User: The target is a bacterial DUF1902 domain-containing protein, and the binder is a nanobody.

Target sequence: MKKTINFTISKDNIYYFAVCTDFPIVTQAKTLDELAYNIKEATELHFDGENLTELGLSSNPRIRVSLLIQ

Starting nanobody: EVQLVESGGGLVKPGGSLRLSCAASGFTFSDYIMAWFRQAPGKEREFVSAISDDGSTAYVDSVKGRFTISRDNAKNSLYLQMNSLRAEDTAVYYCAAARRSSGGYGGSIYWGQGTLVTVSS

Structure prediction before any mutation:
Amino acid sequence: MKKTINFTISKDNIYYFAVCTDFPIVTQAKTLDELAYNIKEATELHFDGENLTELGLSSNPRIRVSLLIQ
Amino acid sequence: EVQLVESGGGLVKPGGSLRLSCAASGFTFSDYIMAWFRQAPGKEREFVSAISDDGSTAYVDSVKGRFTISRDNAKNSLYLQMNSLRAEDTAVYYCAAARRSSGGYGGSIYWGQGTLVTVSS
């Protein structure tokens, strides 16, 4: 049972992309503040009306976001 | 109504190449992130690549340097050039469209029905 929904961030040109590693969710934004909002919104809409247990999630999963800095 | 129709899948030997296409209709193509996902037998659907309206791209690490995503907004088409194919790339490949909003992309993802890619010697 997953307690965390994981996203990884990459950047190309003017966009940050956030890609969920656990579910088919992708979003983007021009700033990290906008991206954090978009991650929350896309996640909420993805699971709207869903049974989280049937999807392998705990009842109150957290969102973890990873950015690889080189 | 939104339609995404994938084509170009097939059987190819390891080291070979395929080019996938996705024809889109029923929405303003340039407002959307376009993406490819794939689902191997017995596995969950996983992200492959995405491309924004300005041509910015993202790739899963396992395909970087081998796959190239592109889009042609005038033709409402999304492409995936797949080179140096490996057995691990065997999957049904799905075209996906995620709407860009004023704060970014959220909400519904539209899916195609998929095209099968088999990499086998």

How does this design sit on the target?

Model: Its CDR2 loop covers target Tyr15 and Phe17 and hydrogen-bonds to Asp12 and Asn13. CDR1 and CDR3 meet the target strand at Thr27 and Gln28, CDR3 also reaches helical Asn38, and the framework rests on target Val19, Pro24 and Val26. Numbering is sequential along each chain, with no antibody scheme. All structures and binding effects here are computed, and none is tested experimentally.

Each step mutates the reference, meaning the best nanobody so far.

User: What does Ser56 to Gln do?

Model: Ser56, in CDR2, hydrogen-bonds to target Asn13 and lies against Tyr15 and Phe17. The mutation is predicted to be deleterious. No reliable binding pose emerges, perhaps because glutamine is too long for this space.

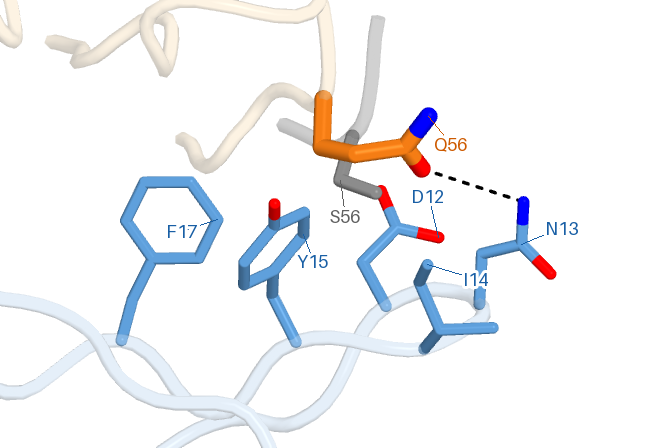
Ser56 to Gln, with the old side chain gray, the new one orange and target residues, including Asn13, Tyr15 and Phe17, blue. These views use one predicted model apiece and draw its polar contacts as dashes; the text goes by what most predictions agree on, which may be fewer bonds.

User: What about Ser52 to Asp, Gly103 to Ser and Gly106 to Val?

Model: Ser52 touches target Tyr15. In CDR3, the Gly103 backbone bonds to target Asn38, while Gly106 grazes Thr27, Ala42 and Leu45. This variant comes out behind in the prediction. Its placement is uncertain, and no one mutation can be blamed.

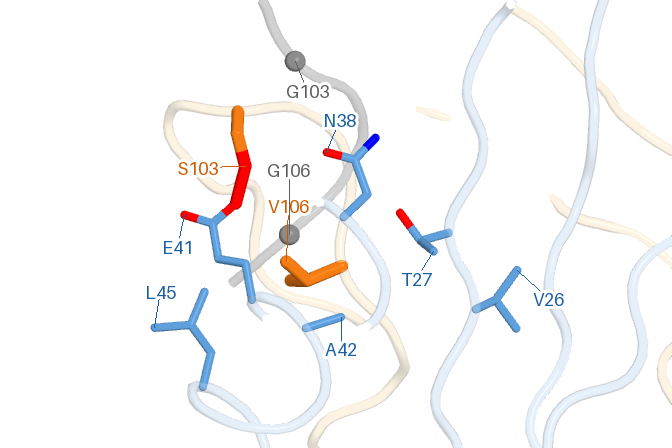
Gly106 to Val and Gly103 to Ser, near target Thr27, Asn38, Ala42 and Leu45.

User: And Ser56 to Phe?

Model: The serine sits by target Asn13, Tyr15 and Phe17, and this replacement is expected to hurt. The model finds no convincing pose; a bulky ring without a hydroxyl probably fits poorly despite its aromatic neighbours.

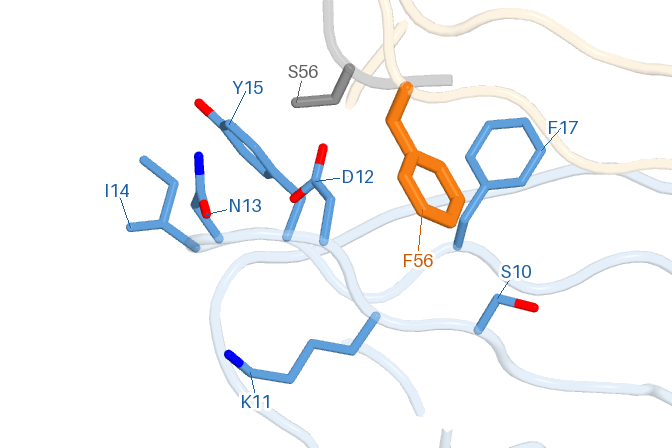
Ser56 to Phe, beside target Asn13, Tyr15 and Phe17.

User: How do Ala98 to Arg, Gly103 to Phe and Ser108 to Arg fare?

Model: In CDR3, Ala98 brushes target Val26, Gly103 bonds to target Asn38, and Ser108 has no lasting partner. The modelled interface improves, making this the reference. Arg98 forms a salt bridge with target Glu41 and packs against Ala42, Phe103 lies on target Glu34 and Tyr37, and Arg108 just reaches target Leu45. Binder Tyr105 loses its packing on target Thr27. Broader coverage of the helix plausibly outweighs that loss, though the credit cannot be divided.

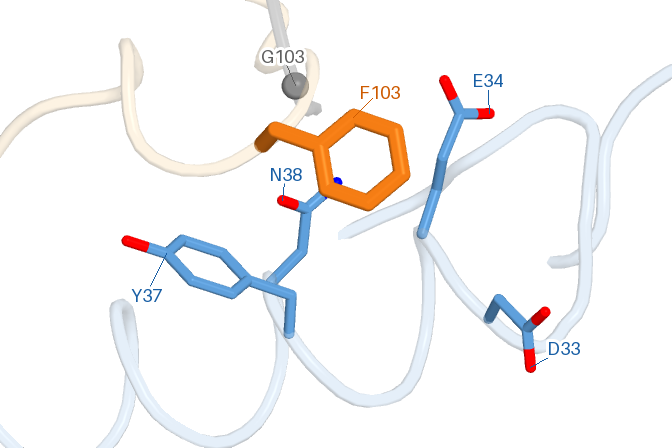
Gly103 to Phe, with target Asp33, Glu34, Tyr37 and Asn38.

User: What happens with Ile33 to Leu?

Model: Ile33, in CDR1, rests on target Thr27 and Gln28. The variant is predicted to bind much more tightly and becomes the reference. Leucine keeps both contacts and adds target Phe17 and Val26. It branches farther from the backbone, which may suit this hydrophobic patch better. Several CDR2 and CDR3 contacts also shift in this model.

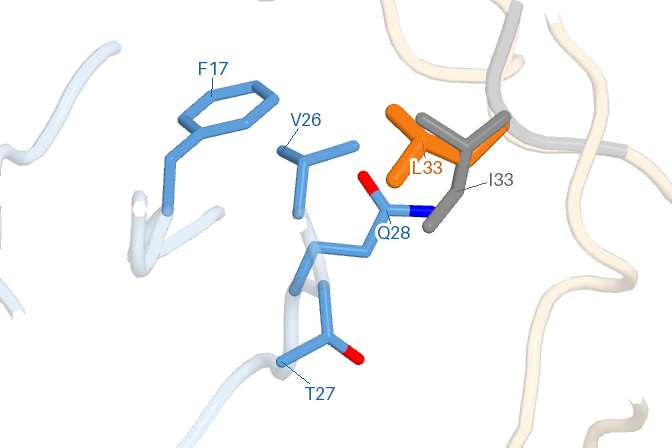
Ile33 to Leu, among target Phe17, Val26, Thr27 and Gln28.

User: And Arg108 to His?

Model: Arg108 now packs against target Leu45, bonds to its backbone and forms a salt bridge with Asp48. Histidine comes out behind in the prediction. It only skims Leu45, and binder Ser102 loses its bond to target Glu34. Shorter and mostly uncharged, histidine is probably a poor partner for Asp48.

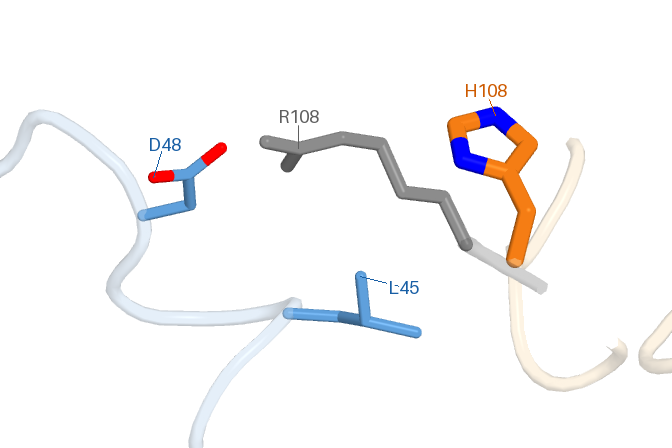
Arg108 to His, beside target Leu45 and Asp48.

User: What about Asp53 to Thr, Arg98 to Ala and Gly104 to Ser?

Model: Asp53, in CDR2, both packs against and hydrogen-bonds to target Tyr15. Arg98 now bonds to the target's Val26 backbone and touches Ala42, while Gly104 grazes the helix. The modelled interface deteriorates sharply. Thr53 keeps only the hydrogen bond, Ala98 has no stable contact, and Ser104 remains marginal. Either of the first two losses could be responsible.

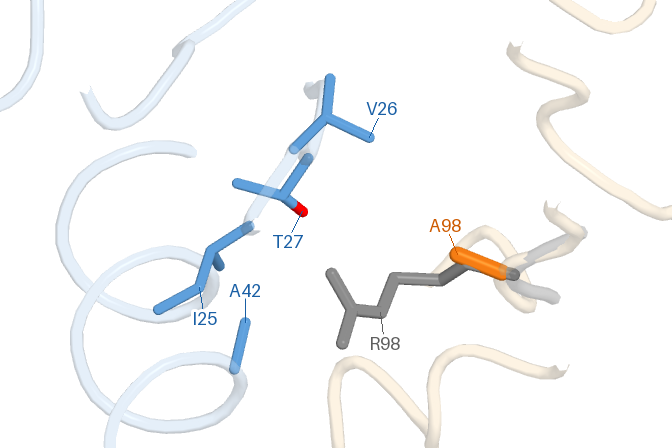
Arg98 to Ala, near target Val26 and Ala42.

User: And Arg98 to Tyr, Phe103 to Met and Gly107 to Asn?

Model: Arg98 links target Val26 and Ala42, Phe103 covers target Asp33, Glu34 and Tyr37, and Gly107 brushes target Leu45. The combination is expected to hurt. Tyr98 bonds to target Thr27 and Asn107 to target Glu41, but Met103 finds no steady partner, and binder Ser101 and Ser102 lose bonds to the helix. The new bonds apparently fail to compensate.

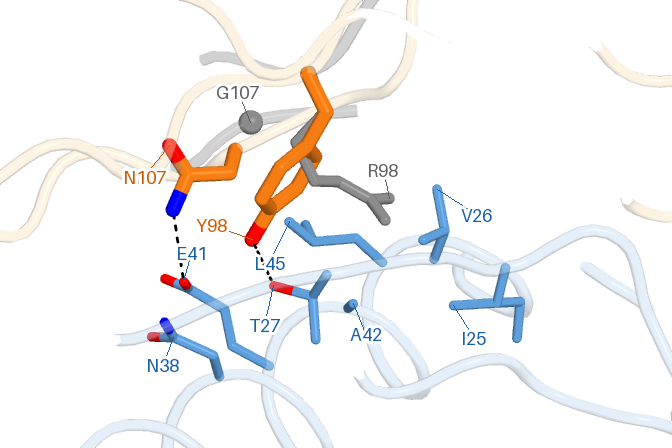
Arg98 to Tyr and Gly107 to Asn, with target Val26, Thr27, Glu41 and Leu45.

User: What follows from Ser56 to Arg, Ala58 to Asn and Gly104 to Tyr?

Model: Ser56 now bonds to the target's Asp12 backbone and, like Ala58, touches target Phe17. Gly104 lightly meets target Tyr37, Asn38 and Glu41. Predicted binding is much weaker, with no dependable pose. All three residues grow, so crowding is plausible.

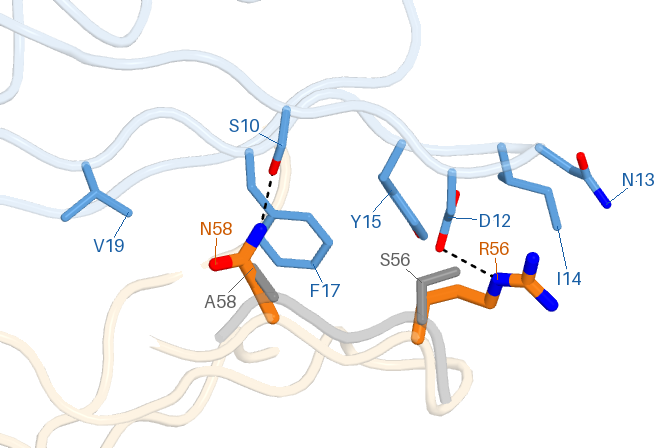
Ser56 to Arg and Ala58 to Asn, near target Asp12, Tyr15 and Phe17.

User: How does Asp54 to Tyr fare?

Model: Asp54, in CDR2, hydrogen-bonds to target Asn13 and leans on Tyr15. The mutation is predicted to be strongly deleterious. Tyrosine packs against target Ile14 and Tyr15, but the Asn13 bond disappears, and binder Ser56 and Thr57 each lose a bond to target Asp12. Extra packing seems a poor trade for this polar network.

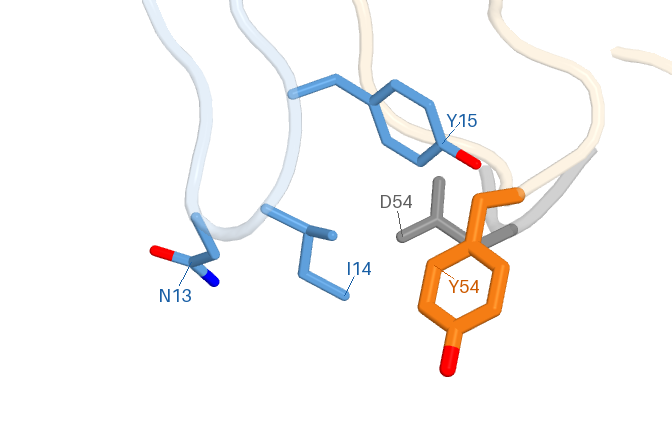
Asp54 to Tyr, beside target Asn13, Ile14 and Tyr15.

User: And Asp53 to Tyr?

Model: Asp53 holds target Tyr15 through packing and a hydrogen bond. The variant is predicted to bind more weakly. The new ring touches target Tyr15 and Gln28 but lacks the bond, which may account for the drop.

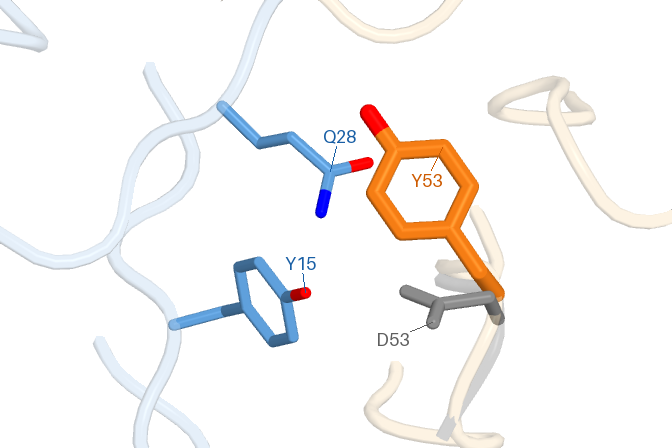
Asp53 to Tyr, with target Tyr15 and Gln28.

User: What about Ala50 to Trp, Ser56 to Leu and Arg108 to Ile?

Model: Ala50 and Ser56 both touch target Phe17, Ser56 bonds to target Asp12, and Arg108 engages target Leu45 and Asp48. This step comes out far behind in the prediction, without a trustworthy pose. Crowding in CDR2 and removal of the positive charge could both contribute.

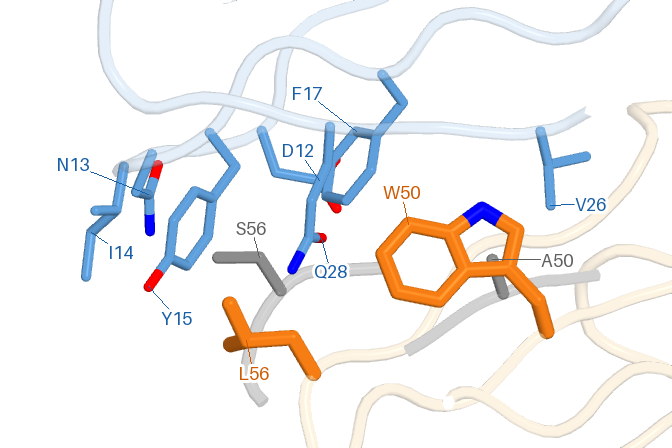
Ser56 to Leu and Ala50 to Trp, near target Asp12, Tyr15 and Phe17.

User: And Leu33 to His, Asp53 to Met and Ser102 to Thr?

Model: Leu33 sits on the target's Phe17 and Val26 patch, while Asp53 and Ser102 bond to target Tyr15 and Glu34 respectively. The changes are expected to hurt badly. The nanobody cannot be placed with confidence, possibly because a polar ring meets a hydrophobic surface while methionine removes a good hydrogen-bond acceptor.

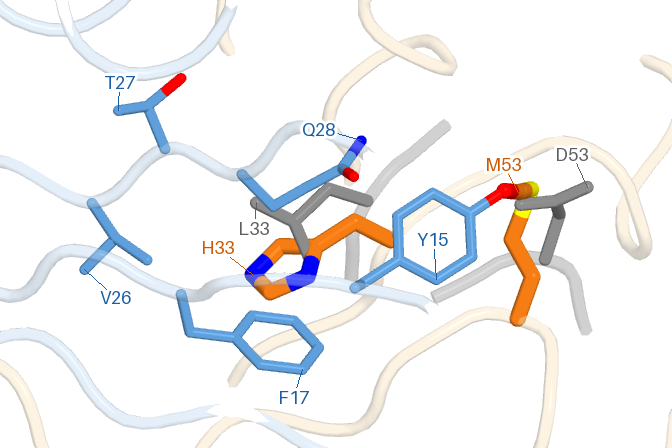
Leu33 to His and Asp53 to Met, with target Tyr15, Phe17 and Val26.

User: What do Leu33 to Ser, Ser52 to Ile and Thr57 to Val do?

Model: Leu33 covers that same patch, Ser52 nestles against target Tyr15 and Phe17, and Thr57 bonds to target Asp12. The modelled interface deteriorates severely, leaving no credible pose. Lost packing, added bulk and a missing hydroxyl are the respective suspects.

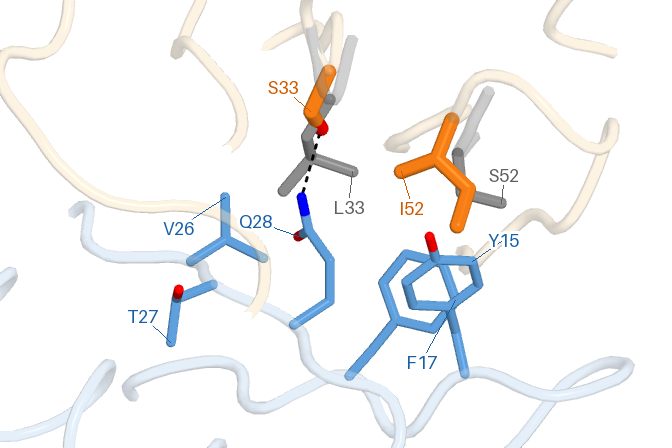
Ser52 to Ile and Leu33 to Ser, near target Tyr15, Phe17 and Val26.

User: What about Asp53 to Thr alone?

Model: The aspartate bonds to and rests against target Tyr15. Threonine is predicted to be highly deleterious. It hardly reaches Tyr15, and binder Ser102 loses its bond to target Glu34. This mutation could therefore explain the earlier triple containing it, which leaves the cost of Arg98 to Ala unknown.

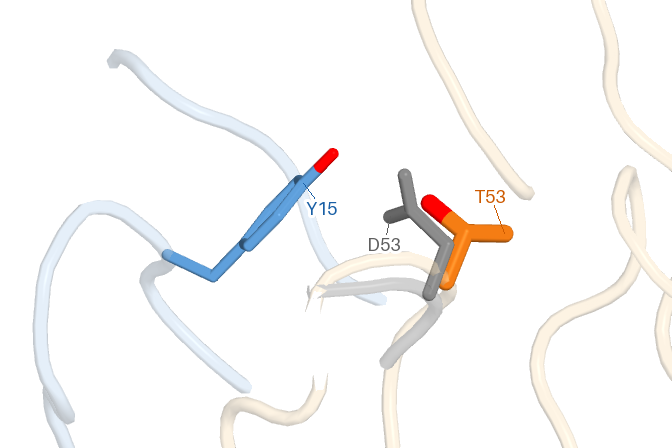
Asp53 to Thr, beside target Tyr15.

User: And Ser56 to Leu, Gly106 to Lys and Ile109 to Met?

Model: Ser56 contacts target Asp12, Tyr15 and Phe17, whereas Gly106 and Ile109 only graze target Glu41 and Val26 respectively. The variant falls far behind in the prediction. Leu56 retains just Tyr15, Lys106 stays peripheral, and Met109 packs against target Ile25 and Val26. Binder Asp54 replaces Asp53 in bonding to target Tyr15, while binder Ser52 and Thr57 each lose a contact, suggesting that leucine displaces CDR2.

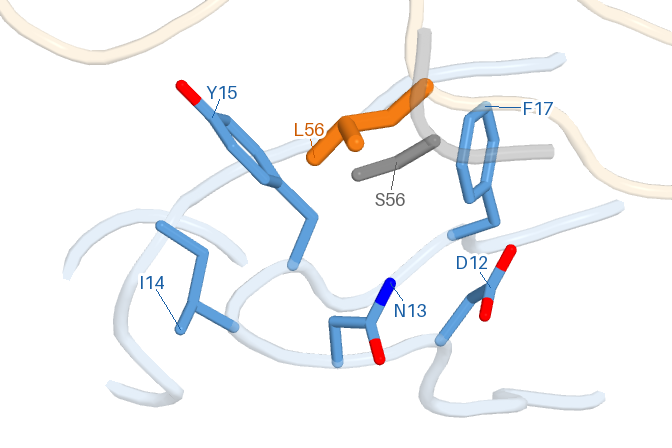
Ser56 to Leu, with target Asp12, Tyr15 and Phe17.

User: What does Thr57 to Ile do?

Model: Thr57 bonds to target Asp12 through both backbone and side chain. Binding is expected to be far weaker. Isoleucine keeps only the backbone bond, and binder Ser102 loses its bond to target Glu34. The missing hydroxyl is the likeliest cause.

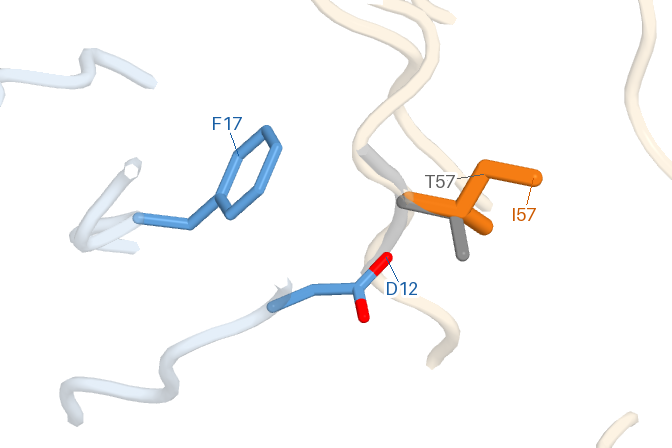
Thr57 to Ile, near target Asp12 and Phe17.

User: How about Asp54 to Gln, Arg100 to Ile and Ser101 to His?

Model: Asp54 bonds to target Asn13, Arg100 brushes target Tyr15 and Gln28, and Ser101 bonds to target Asn38. The modelled interface deteriorates greatly. Gln54 and Ile100 touch target Ile14 and Gln28 respectively, and His101 scarcely meets Asn38. Bonds to target Asp12 also go, as with Tyr54, hinting that position 54 contributes.

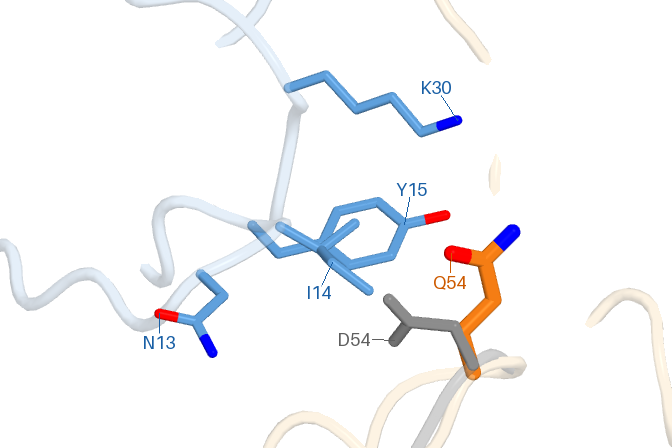
Asp54 to Gln, beside target Asn13, Ile14 and Tyr15.

User: And Asp53 to Asn?

Model: Asp53 offers target Tyr15 a charged hydrogen-bond partner. Its uncharged counterpart is predicted to bind much more weakly. Asn53 still bonds to Tyr15 but no longer packs there, binder Ser52 leaves target Phe17, and binder Ser56 loses its bond to target Asp12. The carboxylate may help shape the loop, though the contacts do not show how.

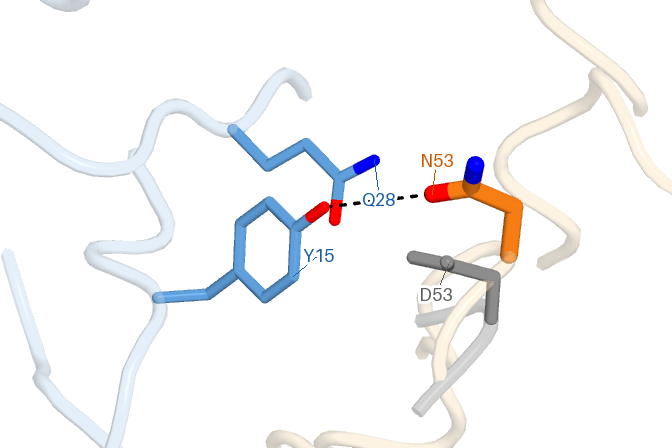
Asp53 to Asn, with target Tyr15 and Gln28.

User: Which design ranks highest overall, and what does this target want?

Model: The design carrying Ile33 to Leu, Ala98 to Arg, Gly103 to Phe and Ser108 to Arg comes out far ahead of the start in the prediction, with a confidently modelled interface.

Final nanobody: EVQLVESGGGLVKPGGSLRLSCAASGFTFSDYLMAWFRQAPGKEREFVSAISDDGSTAYVDSVKGRFTISRDNAKNSLYLQMNSLRAEDTAVYYCAARRRSSFGYGGRIYWGQGTLVTVSS

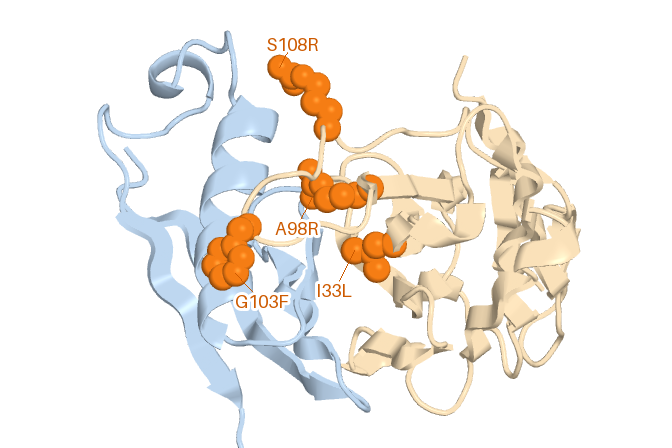
The whole final complex, with the target pale blue, the binder pale orange and side chains that differ from the start as orange spheres.

The predictions favor leucine at binder position 33, spanning target Phe17, Val26, Thr27 and Gln28. In CDR3 they favor, as a set, Arg98 at the target's Val26 backbone, aromatic Phe103 on its helix, and a long, positive Arg108 by target Leu45 and Asp48. Binder Ser101 and Ser102 add hydrogen bonds to the helix, and the framework, never varied here, covers target Val19, Pro24 and Val26.

In CDR2 they favor short polar side chains: Asp53 for target Tyr15, Asp54 for target Asn13, and Ser56 and Thr57 for target Asp12. Small residues at binder positions 50, 52 and 58 also seem preferable, though that evidence comes only from combined mutations. The predictions argue against enlarging Ser56, trading this loop's hydrogen bonds for hydrophobic bulk, or replacing Asp53, even with asparagine.